Student: The target is a CRP/FNR family transcriptional regulator from Bacillaceae: MCFRICSVGEIIGELTLFTNEPKYLLTAKVIEDGEVAVIKKDYLEEQLLLNPTLTFEYMQWLSNHARRTQTKFRDLILHGKKGALYSTLIRMCNSYGIRLKNGSILIDLPLKNQDLANFCGTTRESVNRMLNSLKQNGVISVSKGKITIHDLDYLKKEVQCDNCPVEICRIE

The starting nanobody, numbered sequentially rather than by an antibody scheme, is: DVQLQESGGGLVQAGGSLRLSCAASGSILSFALVGWWRQAPGKEREFVARILKSGKIDLADSVKGRFTISIDSAENTLALQMNRLKPEDTAVYYCFAFNGDDYWGQGTQVTVSS

Structure prediction before any mutation:
Amino acid sequence: MCFRICSVGEIIGELTLFTNEPKYLLTAKVIEDGEVAVIKKDYLEEQLLLNPTLTFEYMQWLSNHARRTQTKFRDLILHGKKGALYSTLIRMCNSYGIRLKNGSILIDLPLKNQDLANFCGTTRESVNRMLNSLKQNGVISVSKGKITIHDLDYLKKEVQCDNCPVEICRIE
Amino acid sequence: DVQLQESGGGLVQAGGSLRLSCAASGSILSFALVGWWRQAPGKEREFVARILKSGKIDLADSVKGRFTISIDSAENTLALQMNRLKPEDTAVYYCFAFNGDDYWGQGTQVTVSS
């Protein structure tokens, strides 16, 4: 199961800060070649303790991250496999969406059905069936491995995402 | 290959009405979306109205309450009913369809005199 897709400016491994038994509970996998900055835990903890402005920014980031996780977990539980997929698509629109001239949103990220299944906690076959239903209903199109969303409101109705802040309703 | 042909454009007085029609060589219901865009002189092509395959209709804010978009499946045509026309509505109106590729008509001129 996949919890996040991270890009420039996102932090991983942060949940080990200020804990008594710091160990990684999740795996990070490289999807696209790139570079990362590495900050030692002890050094970052010291800087946070010495710099109230930096600490405030970290607390804001942590609060938003916790809210993203809670709303993702809510979406997985409350609306079944369909709601999990729809929530994932909405979050990807917010994180990777490009508004097209025809009014639709292109998710500018190649996605295999297995990748979506990993995010939704379901099977590739289940995702394939649900995506085919969405295509047949004209809600989405798929071309060159990328999904275009034509009817975002259709997806939002299933997961009741209308009042969710865009900064929280993301895939990062 | 899809062919789209607009009709119904012309000259009309402000406050008047026109009905545009778009005939398609293939089934209009097979597209993920169909709609109308327009281009005024010296301006970029802009969205007017669309119908999604789901039946959802989207209208530009500037035309809400005045324009109505519909599909006649029996005639295989897309229509745009334009009421309470304003001089600002003067443009070439293009029929548009999308199924992974963009398909545009040749356009029909609508001129609204003050």

Tutor: Every structure and outcome here reflects a computed view of the interface, not a laboratory measurement.

Student: Were the binder to carry L52T in CDR2, how would it fare against the starting template?

Tutor: It is predicted to bind worse. The binder's Leu52 rests against the target's His150 and Asp151, and with threonine the model finds no reliable placement. A polar hydroxyl may suit this spot less well than hydrocarbon. Leucine stays.

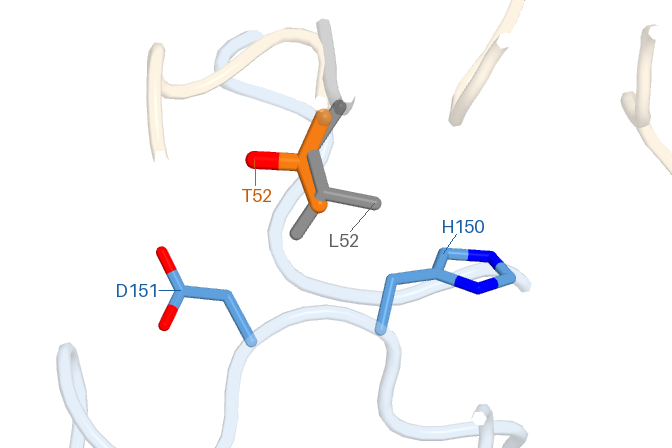
L52T beside the target's His150 and Asp151, with the old side chain gray, the new one orange and target residues blue. Dashes in these pictures mark polar contacts in a single prediction; the text counts only contacts that most of the models share.

Student: Is S54T, also in CDR2, worse at binding than the template?

Tutor: No, it is predicted to be better, and it becomes the template. Like serine, Thr54 hydrogen-bonds to the target's Asp151 and pairs backbone to backbone with Asn137. It also packs against Asn137 and Tyr154. The extra methyl plausibly adds surface while preserving the hydroxyl, although the binder's Arg50 loses its bond to the target's Asn102 backbone.

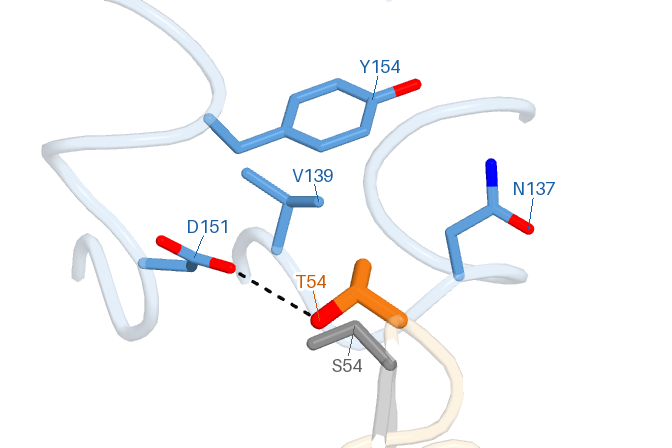
S54T with the target's Asn137, Val139, Asp151 and Tyr154.

Student: Do A32E in CDR1 and T54V strengthen the binder's hold?

Tutor: No, predicted binding gets much weaker, with no dependable pose, so both are dropped. The binder's Ala32 only grazes the target's Lys135 to Gly138 stretch, where glutamate brings bulk and charge. Valine mimics threonine's shape but lacks the hydroxyl to bond with Asp151. Either change could be responsible.

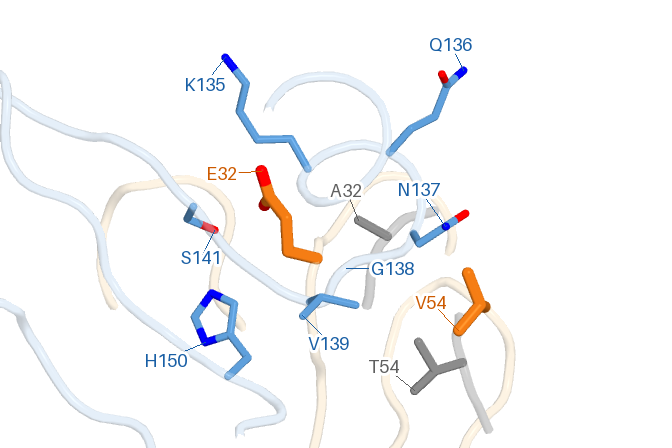
A32E and T54V with the target's Lys135 to Val139, Ser141 and His150.

Student: Does K53L in CDR2 undermine what the template does well?

Tutor: Yes, severely, according to the prediction, and Lys53 stays. It lies against the target's Asn137, and the leucine design cannot be placed with confidence. Lysine's reach or charged tip may matter at this polar helix end, but that modest contact hardly explains so large a loss.

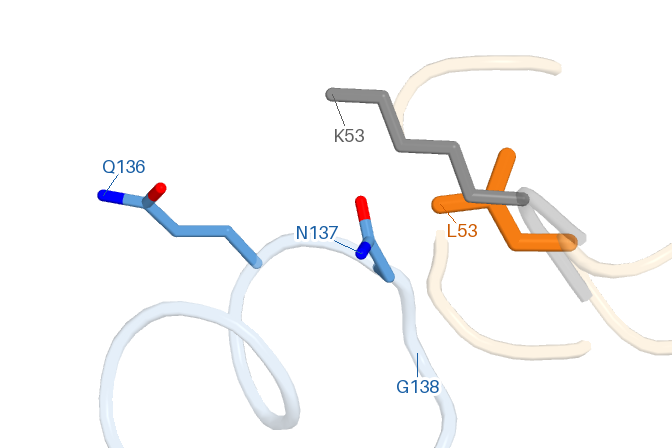
K53L with the target's Gln136, Asn137 and Gly138.

Student: Do A32M and N99D, the latter in CDR3, improve or worsen binding?

Tutor: Neither; the pair is predicted to be about neutral, so the template stands. The binder's Met32 settles against the target's Gly138, while position 99 has no lasting contact in either form. Arg50 regains its bond to the Asn102 backbone, and Thr54 trades packing on Asn137 and Tyr154 for Asp151. Gains and losses may cancel.

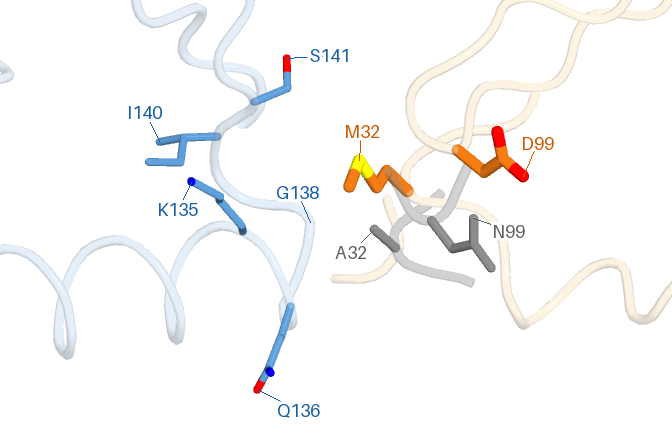
A32M and N99D, with the target's Lys135, Gln136, Gly138, Ile140 and Ser141.

Student: How would you characterise R50L with K53Q, both in CDR2?

Tutor: Greatly impaired binding is predicted, with no convincing complex, and neither is kept. The binder's Arg50 hydrogen-bonds to the target's Ser104 and to both the side chain and backbone of His150, which leucine's side chain cannot do. Glutamine also removes the charge of Lys53 beside Asn137, so the blame cannot be divided.

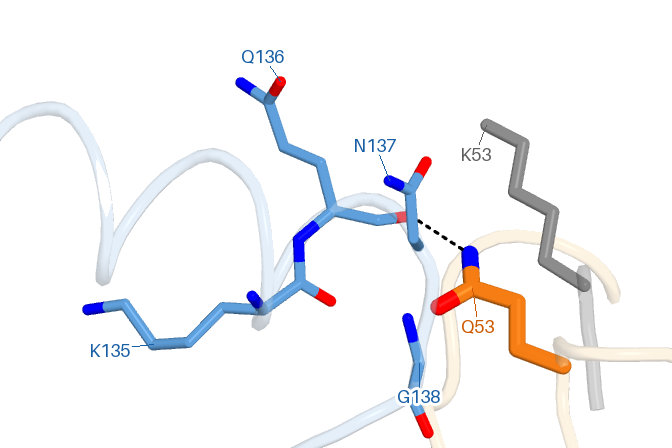
K53Q with the target's Lys135, Gln136, Asn137 and Gly138.

Student: How would the binder fare with T54P?

Tutor: Likely far worse than the template, which is retained. The model no longer settles on a pose. Proline has neither a hydroxyl for the target's Asp151 nor a backbone NH, and its ring may distort the loop where it pairs with Asn137.

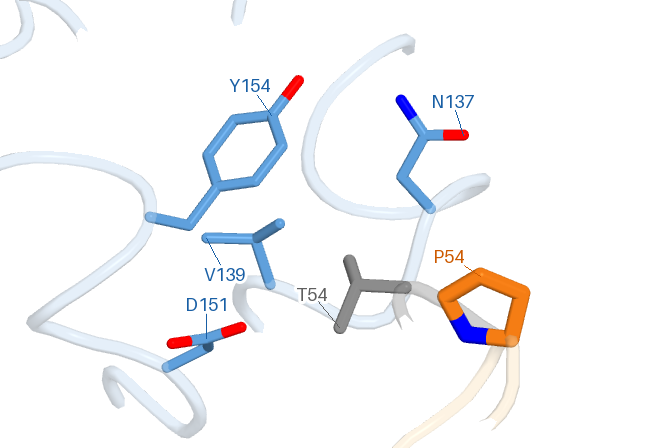
T54P with the target's Asn137, Val139, Asp151 and Tyr154.

Student: Is the T54K design a poorer binder than the template?

Tutor: Yes, it is predicted to be much poorer, its placement is uncertain, and Thr54 stays. Lysine might seem a natural partner for the target's Asp151, but it is probably too long for the space threonine occupies among Asn137, Asp151 and Tyr154.

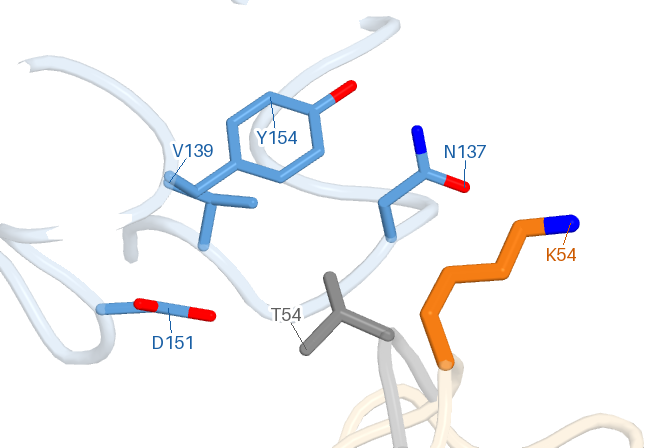
T54K laid onto the template's pose, with the target's Asn137, Val139, Asp151 and Tyr154.

Student: Does L33Y in CDR1, together with N99D, tighten the grip?

Tutor: Yes, binding is predicted to strengthen, and both enter the template. The binder's Tyr33 packs against the target's His150 as leucine does, and adds a hydrogen bond to Asn102. Asp99 still has no stable contact, so tyrosine is the likelier contributor, though it is not tested alone.

Elsewhere in the binder, framework Phe47 meets the target's Lys101, and Arg50 and Lys53 bond to the backbones of Asn102 and Gln136, respectively. Thr54 gives up its packing on Asn137 and Tyr154.

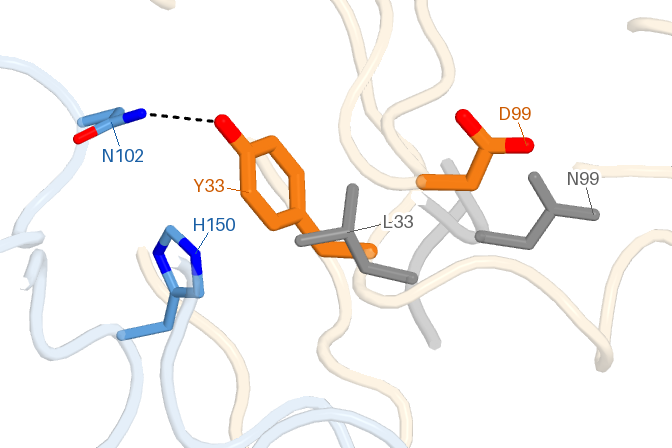
L33Y and N99D, with the target's Asn102 and His150.

Student: Do A32I and L52V undercut the template?

Tutor: No, they are predicted to build on it, and both are carried forward. The binder's Ala32 only brushes the target's Gly138, whereas Ile32 packs against Gly138 and His150. Val52 retreats from leucine's contact with His150 and Asp151, just skimming Gly138 and His150. The binder's Lys53 also gains contact with Gly138, and Thr54 with Val139. One side chain growing as the other shrinks may give a closer fit, but neither can be credited alone.

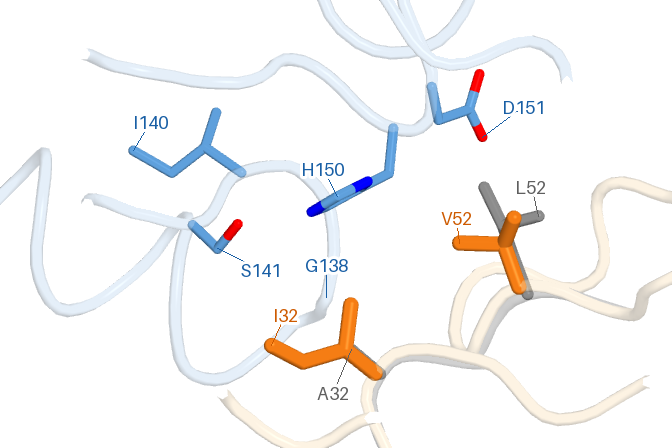
A32I and L52V with the target's Gly138, Ile140, Ser141, His150 and Asp151.

Student: Does reverting with Y33L and T54S help or hurt binding?

Tutor: It is predicted to hurt, so Tyr33 and Thr54 remain. The binder's Leu33 loses the hydrogen bond to the target's Asn102 and scarcely reaches His150. Ser54 keeps the Asp151 bond and restores backbone pairing with Asn137, but loses the Val139 packing. This fits the earlier gains without separating the two positions.

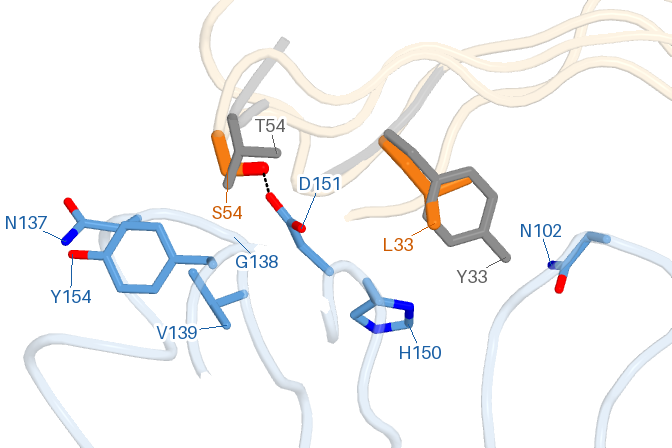
Y33L and T54S with the target's Asn102, Asn137, Gly138, Val139, His150, Asp151 and Tyr154.

Student: What is the outcome of R50Y with D58T, both in CDR2?

Tutor: Predicted binding is badly impaired, no trustworthy pose emerges, and the template is unchanged. Tyrosine probably cannot reproduce the hydrogen bonds from the binder's Arg50 to the target's Ser104 and the backbones of Asn102 and His150. The binder's Asp58 is only at the fringe of Asn102 and Gly103, so losing arginine is the stronger suspect.

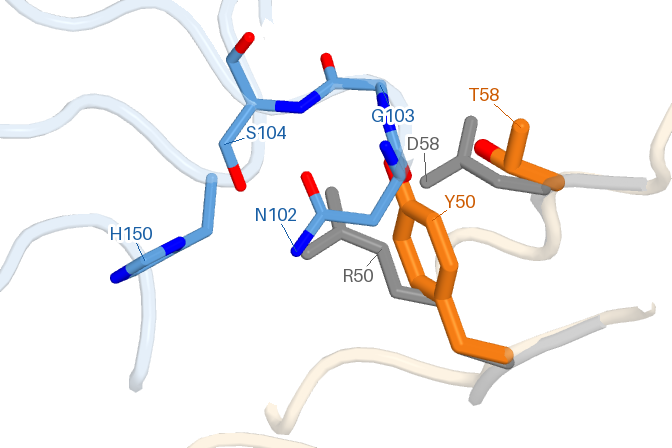
R50Y and D58T laid onto the template's pose, with the target's Asn102, Gly103, Ser104 and His150.

Student: Suppose the binder carries T54K plus F98T in CDR3. How does it compare?

Tutor: It likely binds far worse, with no clear docking position, and both are discarded. Lysine again replaces the compact threonine, which now sits against the target's Val139 and Asp151. The binder's Phe98 only lightly touches Ser141 and His150. Since T54K alone is so damaging in the earlier template, this says little about F98T.

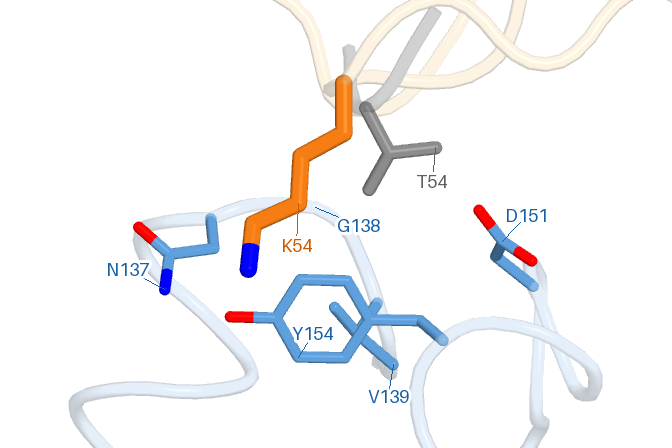
T54K laid onto the template's pose, with the target's Asn137, Gly138, Val139, Asp151 and Tyr154.

Student: Is the design with I32L and R50F weaker than the template?

Tutor: Yes, much weaker in the prediction, which yields no credible arrangement, so neither is adopted. Phenylalanine offers none of arginine's hydrogen bonds to the target's Asn102, Ser104 and His150. Leucine at binder position 32 may also fit Gly138 and His150 less well than isoleucine, so the cause is not isolated.

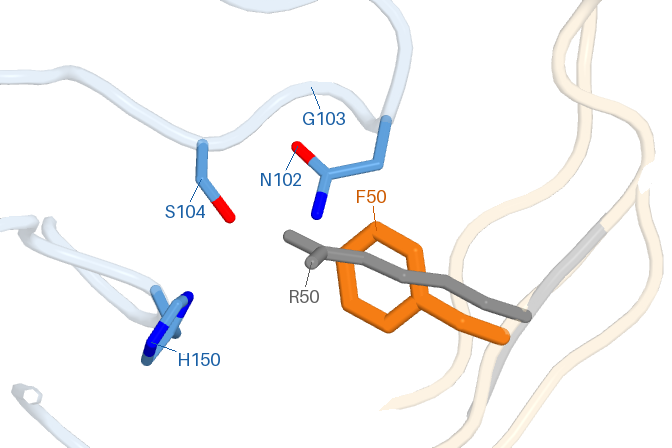
R50F with the target's Asn102, Gly103, Ser104 and His150.

Student: Does V52E strengthen binding?

Tutor: No, it is predicted to weaken it sharply, leaving the pose unresolved, and valine stays. The binder's Val52 makes only glancing contact with the target's Gly138 and His150, but glutamate would put a negative charge near Asp151. Repulsion or burial of that charge could explain the loss, consistent with threonine's poor showing here.

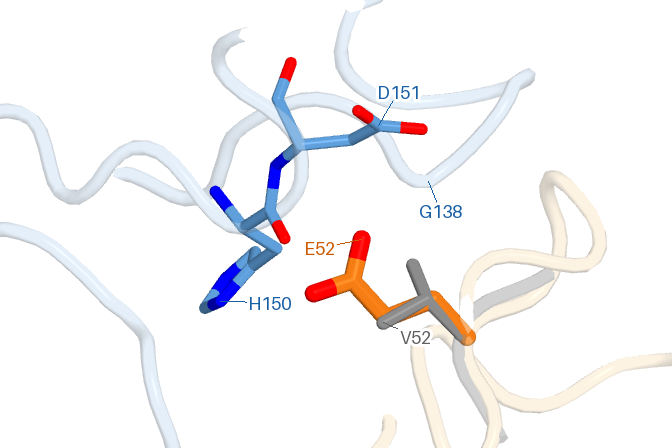
V52E laid onto the template's pose, with the target's Gly138, His150 and Asp151.

Student: Which design is best overall?

Tutor: The one carrying A32I, L33Y, L52V, S54T and N99D. It is predicted to bind far better than the start, with a confidently modelled interface. Its sequence is: DVQLQESGGGLVQAGGSLRLSCAASGSILSFIYVGWWRQAPGKEREFVARIVKTGKIDLADSVKGRFTISIDSAENTLALQMNRLKPEDTAVYYCFAFDGDDYWGQGTQVTVSS

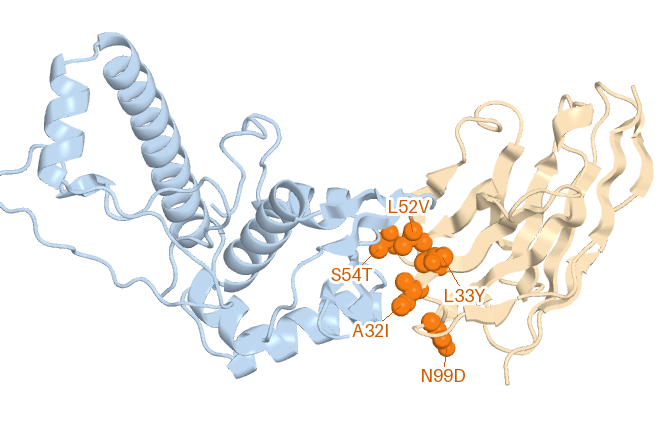
The final complex, with the target pale blue, the binder pale orange and side chains that differ from the start as orange spheres.

Student: So what does this target want from a binder?

Tutor: The predictions favor CDR1 and CDR2 gathered around the target's His150, reaching Asn102 on one side and Gln136 to Val139 on the other. On the binder, they favor arginine at 50, bonding to Asn102, Ser104 and His150; tyrosine at 33, linking His150 and Asn102; lysine at 53, reaching the Gln136 backbone; and threonine at 54, offering Asp151 a hydroxyl and Val139 some packing. Nonpolar isoleucine at 32 and valine at 52 are favored as a pair. The binder's Phe47 and Lys56 add packing, while position 99 has no evident interface role.

The predictions argue against polar or acidic residues at 52, leucine at 53, and proline or lysine at 54. Replacing Arg50 also looks costly, though that evidence always involves a second mutation.